The target is a DUF11 domain-containing protein from Streptomycetaceae: MGSPIPAGNNPFGIAIAPASQQKASLSIAKSRTGKFTRGNKGTYTITVGNTGPGTTDGTTVTVRDTLPRGLTADRISGSGWNCTRSALTCTRRDVLPAGSSYPPITLTVRVSCSAPAHVTNKATVTGGGDTTTHTATAPTTINPDKHCDKHCGKHDHR

The starting design is a 63-residue minibinder: DDDLDDEDPEMLANLIAQLKSNGPVFFRNFIKMYREQYKHSKKGRKILKILRAAYREMLAQQQ

The predicted pose of the binder on its target:
Amino acid sequence: MGSPIPAGNNPFGIAIAPASQQKASLSIAKSRTGKFTRGNKGTYTITVGNTGPGTTDGTTVTVRDTLPRGLTADRISGSGWNCTRSALTCTRRDVLPAGSSYPPITLTVRVSCSAPAHVTNKATVTGGGDTTTHTATAPTTINPDKHCDKHCGKHDHR
Amino acid sequence: DDDLDDEDPEMLANLIAQLKSNGPVFFRNFIKMYREQYKHSKKGRKILKILRAAYREMLAQQQ
């Protein structure tokens, strides 16, 4: 340790300055367009970017979605993403430069006739050299449907 | 109720908060992607106008 020579902002000759690190910092957002209605399908979009200052390191970037009660997966896909519907997981390994975003992931869900009026869908992203798990949520109002009352709330037989 | 139930107000506010937290470059990229994905949707274009206004507000507050 000793009495190091000043480096940068070391006014008294002691200089242990941490090196600047060029690490990726992944970002995630979750959105939808259109209303969600019981008995119908709905669509979420998941967008992942790298806010930098470093690029991703070539390790796998993993997005995982966790559906709330009342929603079930219909399809999950995105350009350049390797998606597995049963695990609600999408992966890719191509390098993402600082300031760039991957093409979006589209998640289509079936909305149960018994879905609660308010649910929250959650997705996470990990990997690529970012040591933090990042989370995005999409609070979602689910609209009623008269058709569901005929199938779910009717007295069984007609 | 044909005019307003296309986006959950809580979800939209939450999305804007996410985009602002992620910073202006991510927000700009998101707007570009959103435009490409939803340019043929009347409701998508309405949301895009709101997103662009929020983006401009963020830039105006940037120093």

The site is a face of beta strands and neighboring loops. The binder's first helix lies along target Ser31, Arg32 and Ala136 to Thr141, its second covers target Ala29, Thr47 and Pro104, and its acidic N-terminus approaches target Lys35. All structures and outcomes here are computed, not measured.

## Variant 1

Do isoleucine in place of Met33 and phenylalanine in place of Met58 make a better or worse binder?

Result: A better binder, as predicted, and the new running best. Ile33, in the second helix, rests against target Pro104 as methionine did, while position 58, in the third, makes no lasting contact. Binder Asp5 loses its packing against target Lys35. These contacts do not explain the gain.

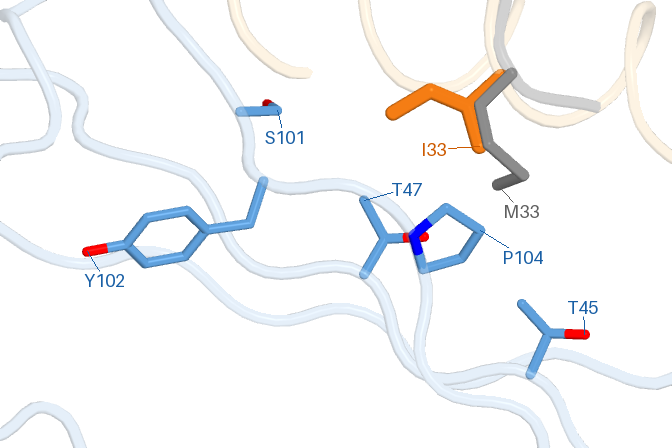
Isoleucine (orange) in place of Met33 (gray), near target Thr47 and Pro104 (blue). In every panel, a dashed line is a polar contact in that particular model; the text goes by what most predictions agree on, which may be fewer bonds.

## Variant 2

What is the binding outcome of asparagine in place of Asp3 and tryptophan in place of Gln18?

Result: A large predicted reduction, with no reliable placement. Loop residue Asp3 only grazes the target, whereas Gln18, in the first helix, touches target Ala136 and hydrogen-bonds to the Thr137 backbone. Trading that amide for a bulky ring is the likelier cause.

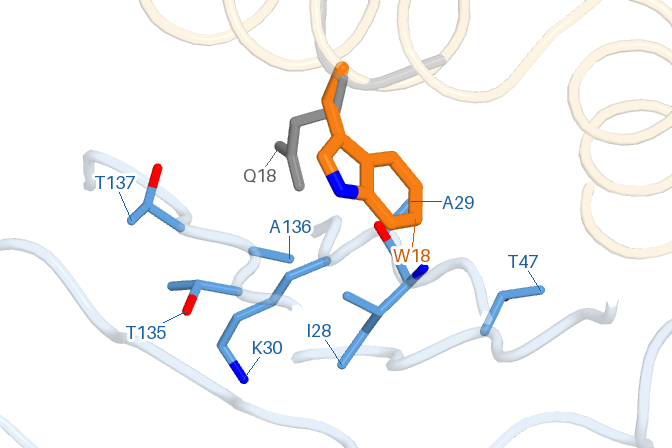
Tryptophan in place of Gln18, overlaid on the earlier pose near target Ala136 and Thr137.

## Variant 3

Is binding gained or reduced with tyrosine in place of Asp3 and alanine in place of Gln18?

Result: Greatly reduced in the prediction. Tyr3 reaches target Pro103 and Pro104, but Ala18 loses glutamine's contacts and merely brushes target Ser31. Other hydrogen bonds to target Thr33, Thr137 and Thr141 disappear. A small side chain also faring badly suggests that position 18 needs glutamine's reach and polarity.

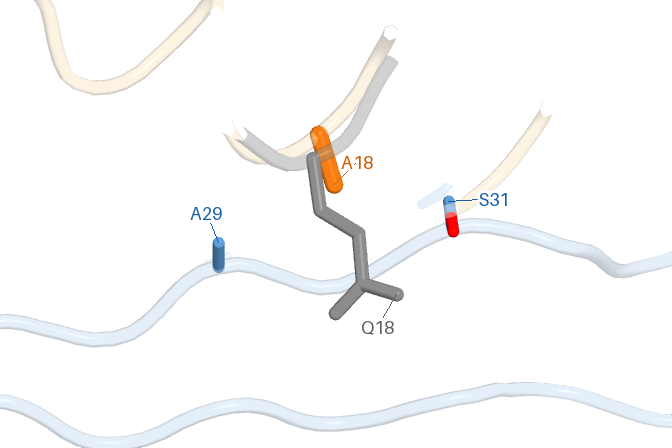
Alanine in place of Gln18, with the old binder overlaid on the new pose near target Ala29 and Ser31.

## Variant 4

How would you characterise binding with methionine in place of Gln18 and tyrosine in place of Phe26?

Result: Severely impaired predicted binding, without a dependable pose. Methionine approximates glutamine's length but lacks its amide. Phe26, in the second helix, covers target Ser27 to Ala29 and Thr47 to Gly49, where an added hydroxyl may fit poorly. Either swap could be responsible.

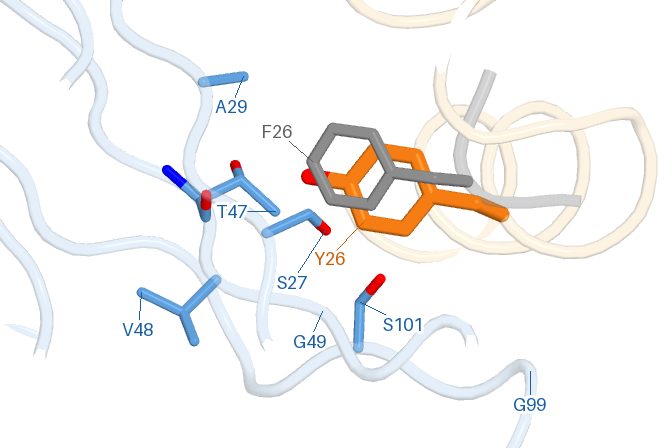
Tyrosine in place of Phe26, near target Ala29, Thr47 and Gly49.

## Variant 5

Would tyrosine in place of Leu15 and tryptophan in place of Phe30 leave binding unaffected?

Result: No, predicted binding drops sharply, and the pose becomes uncertain. In the running best, Leu15 sits against target Ser31, and Phe30 against target Ala29 and Thr47. Larger side chains may lift the helices off these small residues.

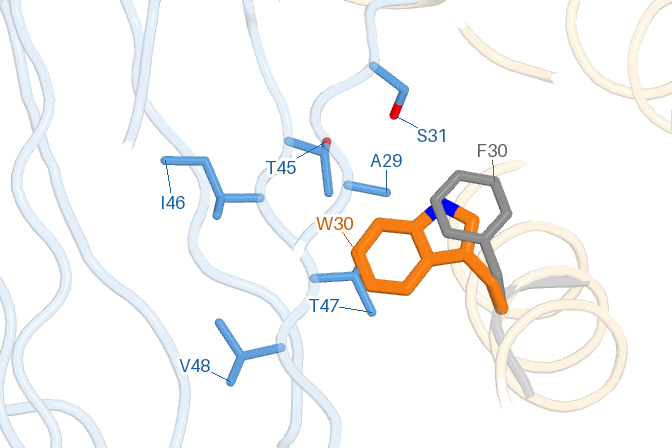
Tryptophan in place of Phe30, overlaid on the earlier pose near target Ala29 and Thr47.

## Variant 6

How would you summarise the effect of serine in place of Met11 and isoleucine in place of Phe26?

Result: Essentially unaltered predicted binding, so neither swap is kept. Ser11 still touches target Arg32 and adds a hydrogen bond to the Pro139 backbone. Ile26 shifts to target Gly49, Thr51 and Gly99, while binder Asn29 bonds to target Ser101. These additions may offset the missing ring.

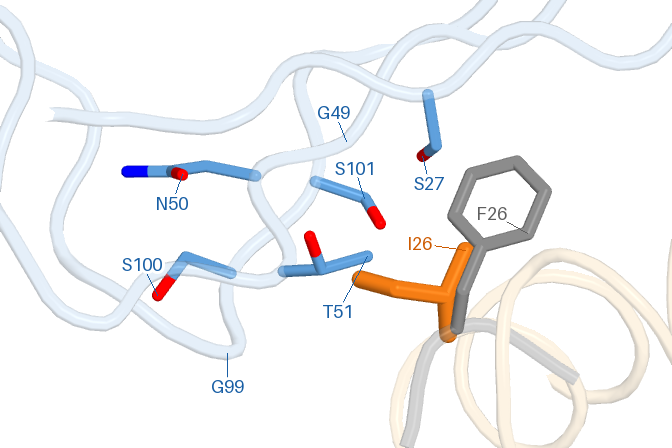
Isoleucine in place of Phe26, near target Gly49, Thr51 and Gly99.

## Variant 7

Do leucine in place of Met11 and serine in place of Phe26 make a better or worse binder?

Result: A far worse binder by prediction, with no trustworthy pose. Leucine keeps a nonpolar chain where Met11 meets target Arg32, but serine removes most of Phe26's packing surface. Unlike isoleucine, it is probably too small and polar to compensate.

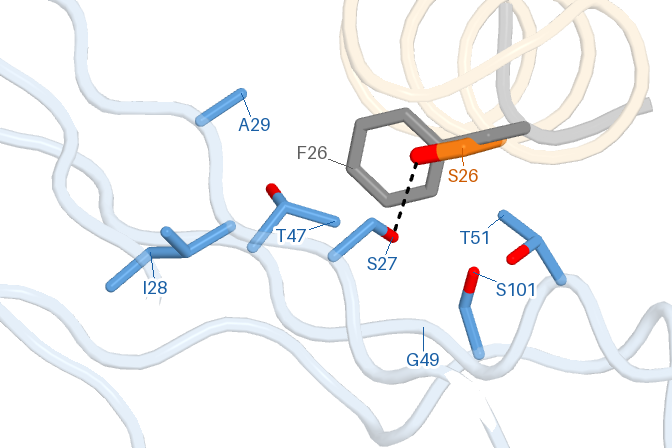
Serine in place of Phe26, near target Ser27, Ala29 and Thr47.

## Variant 8

What is the binding outcome of valine in place of Asp2 and asparagine in place of Lys43?

Result: No meaningful predicted shift, and the running best stands. Val2, in the N-terminal loop, gains contact with target Thr33, while Asn43, in the third helix, gives up lysine's faint touch on target Thr33 and Gly34. Both positions appear peripheral.

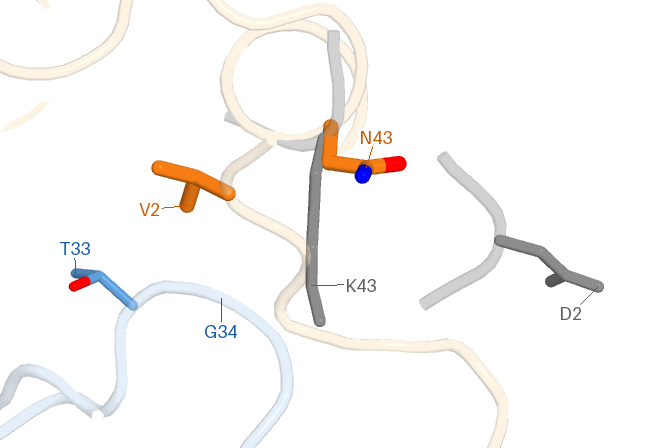
Valine in place of Asp2 and asparagine in place of Lys43, with the old binder overlaid on the new pose near target Thr33 and Gly34.

## Variant 9

Is binding gained or reduced with phenylalanine in place of Asp8 and methionine in place of Gln18?

Result: Heavily reduced, as modelled, and the binder cannot be placed reliably. Both first-helix swaps remove polar groups, Asp8's bonding to target Thr141 and Gln18's to the target Thr137 backbone. Nonpolar replacements presumably leave those partners unsatisfied.

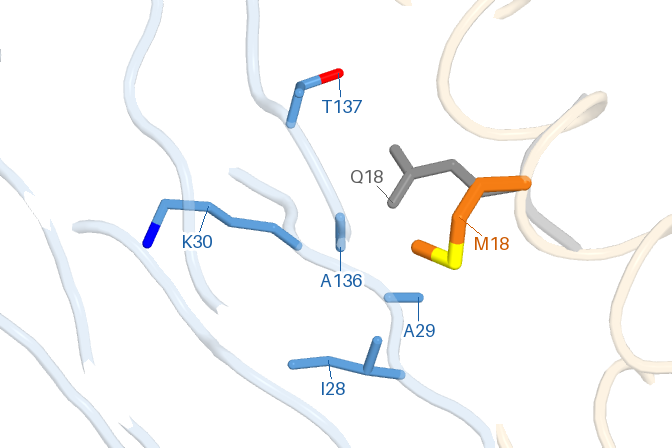
Methionine in place of Gln18, overlaid on the earlier pose near target Ala136 and Thr137.

## Variant 10

How would you characterise binding with tryptophan in place of Asp6 and methionine in place of Asn14?

Result: Impaired predicted binding. Trp6 leans on target Thr33, whereas aspartate only skims target Arg32 and Lys35. Met14 retains contact with target Pro139 but loses asparagine's hydrogen bonds to Thr137, which probably outweighs the new packing.

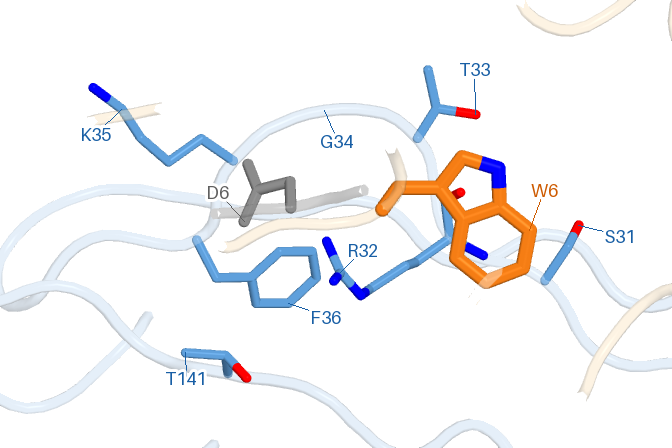
Tryptophan in place of Asp6, near target Arg32, Thr33 and Lys35.

## Variant 11

Would leucine in place of Asp8 and valine in place of Gln18 leave binding unaffected?

Result: No, predicted binding falls steeply, and no credible pose emerges. Neither side chain can reproduce the hydrogen bonds to target Thr141 and Thr137, again suggesting that this strand needs polar partners.

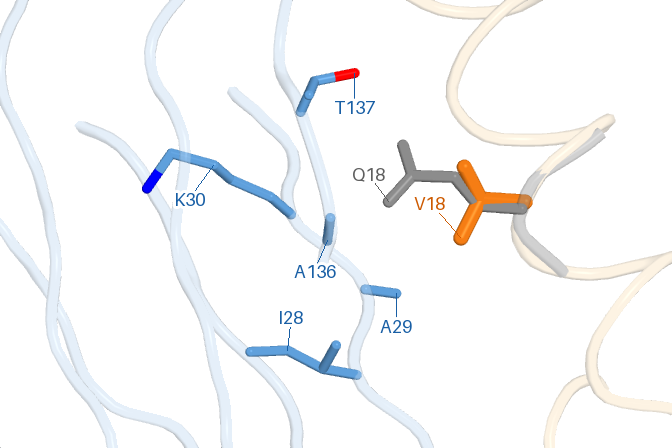
Valine in place of Gln18, near target Ala29, Ala136 and Thr137.

## Variant 12

How would you summarise the effect of leucine in place of Pro9 and arginine in place of Lys32?

Result: Enhanced predicted binding, and both swaps join the running best. Neither position steadily touches the target before or after. However, binder Asp5 and Glu7 gain salt bridges to target Lys35, while some contacts with target Ala136, Thr137 and Thr141 lapse. Removing proline may let the start of the first helix rearrange, though neither swap is tested alone.

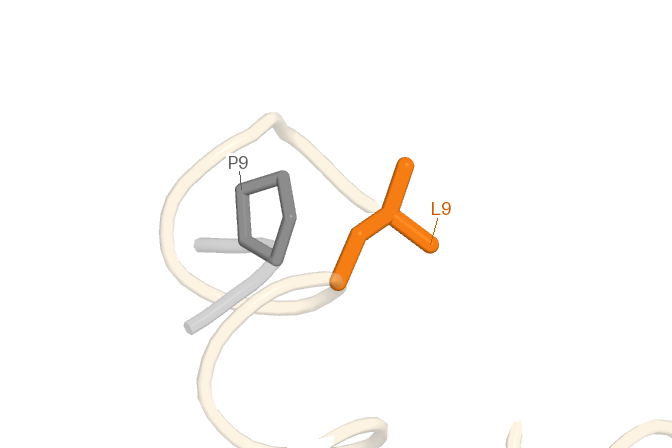
Leucine in place of Pro9, with no target residue close enough to draw.

## Variant 13

Do phenylalanine in place of Glu7 and glutamine in place of Asn29 make a better or worse binder?

Result: A worse binder in the prediction. Phe7 keeps a backbone hydrogen bond to target Arg32 but forfeits salt bridges to Arg32 and Lys35, as does binder Asp8. Gln29 preserves the bond to the target Gly99 backbone, so lost charge pairing is the likelier explanation.

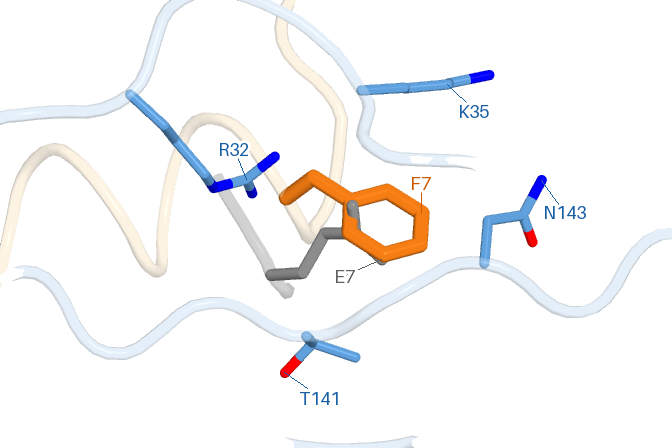
Phenylalanine in place of Glu7, near target Arg32, Lys35 and Asn143.

## Variant 14

What is the binding outcome of valine in place of Leu15 and leucine in place of Phe26?

Result: A large predicted reduction. Val15 still meets target Ser31, and Leu26 keeps phenylalanine's contacts except target Gly49. Binder Asn14 and Tyr38 lose hydrogen bonds to target Thr137 and Thr45, respectively. Smaller side chains may reseat the helices, but the contacts only partly explain so large a drop.

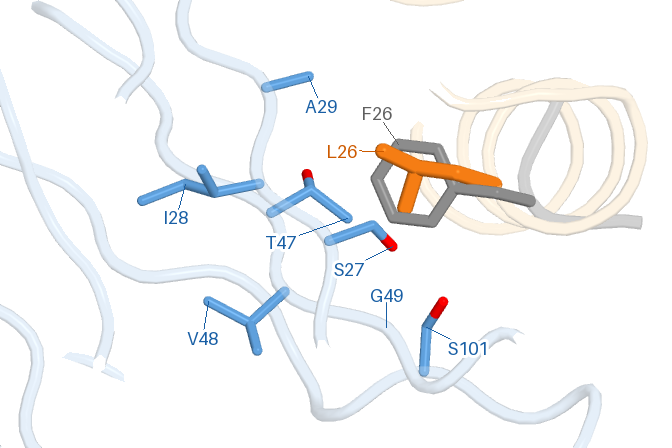
Leucine in place of Phe26, near target Ala29, Thr47 and Gly49.

## Variant 15

Is binding gained or reduced with alanine in place of Glu7 and arginine in place of Leu15?

Result: Strongly reduced, as computed, with the placement uncertain. Alanine cannot form Glu7's salt bridges with target Arg32 and Lys35, and arginine puts a long, charged chain where Leu15 meets target Ser31. Both may contribute.

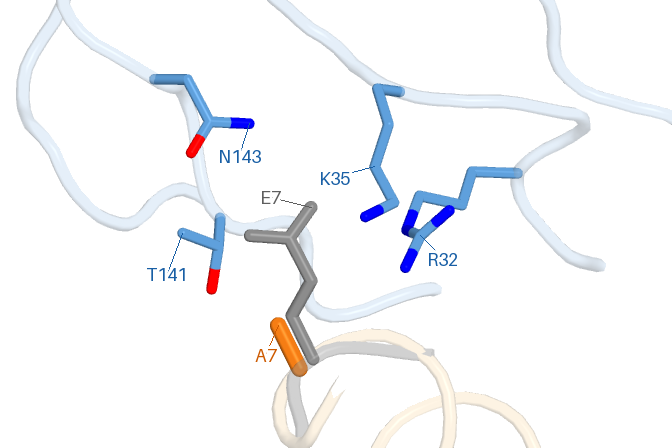
Alanine in place of Glu7, overlaid on the earlier pose near target Arg32 and Lys35.

## Variant 16

How would you characterise binding with aspartate in place of Glu7 and glycine in place of Ala17?

Result: Predicted binding is about unchanged, so neither swap is kept. Asp7 loses the hydrogen bond to target Asn143 but retains the salt bridges to Arg32 and Lys35, suggesting that charge matters more than length. Position 17 makes no lasting contact either way.

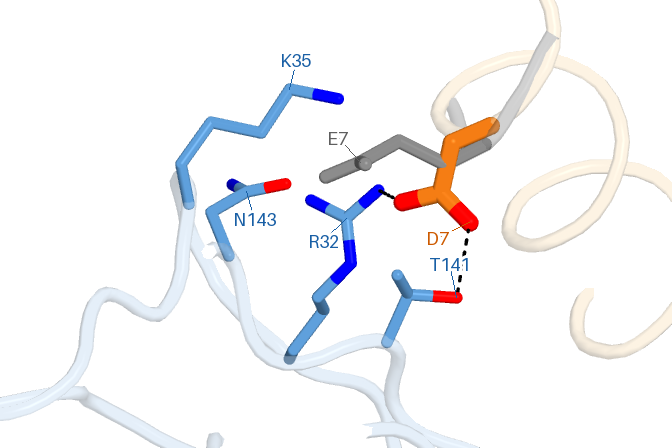
Aspartate in place of Glu7, near target Arg32, Lys35 and Thr141.

## What the predictions favor

The overall best is variant 12, predicted to bind far better than the start. It carries Leu9, Arg32, Ile33 and Phe58: DDDLDDEDLEMLANLIAQLKSNGPVFFRNFIRIYREQYKHSKKGRKILKILRAAYREFLAQQQ

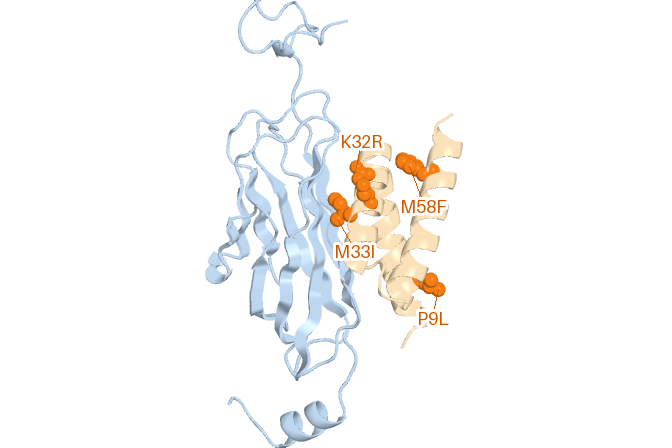
The final complex, with the target pale blue, the binder pale orange and side chains that differ from the start as orange spheres.

The predictions favor acidic side chains at binder positions 5, 7 and 8, facing target Arg32 and Lys35, with either glutamate or aspartate at 7. They also favor amides that hydrogen-bond to the target's backbone: Asn14 to Thr137, and especially Gln18 to Lys30 and Thr137. Binder Asn22 and Asn29 make similar bonds to target Ile28 and Gly99.

Across the strands, the favored packing comes from nonpolar binder residues Leu15, Phe26 and Phe30, with Ile33 against target Pro104. Isoleucine at 26 is tolerated alongside Ser11. Because every swap comes paired, individual effects remain inferences, but the predictions argue against replacing Gln18 or Asn14, removing the charge at 7, resizing Leu15, enlarging Phe30 or making position 26 small and polar.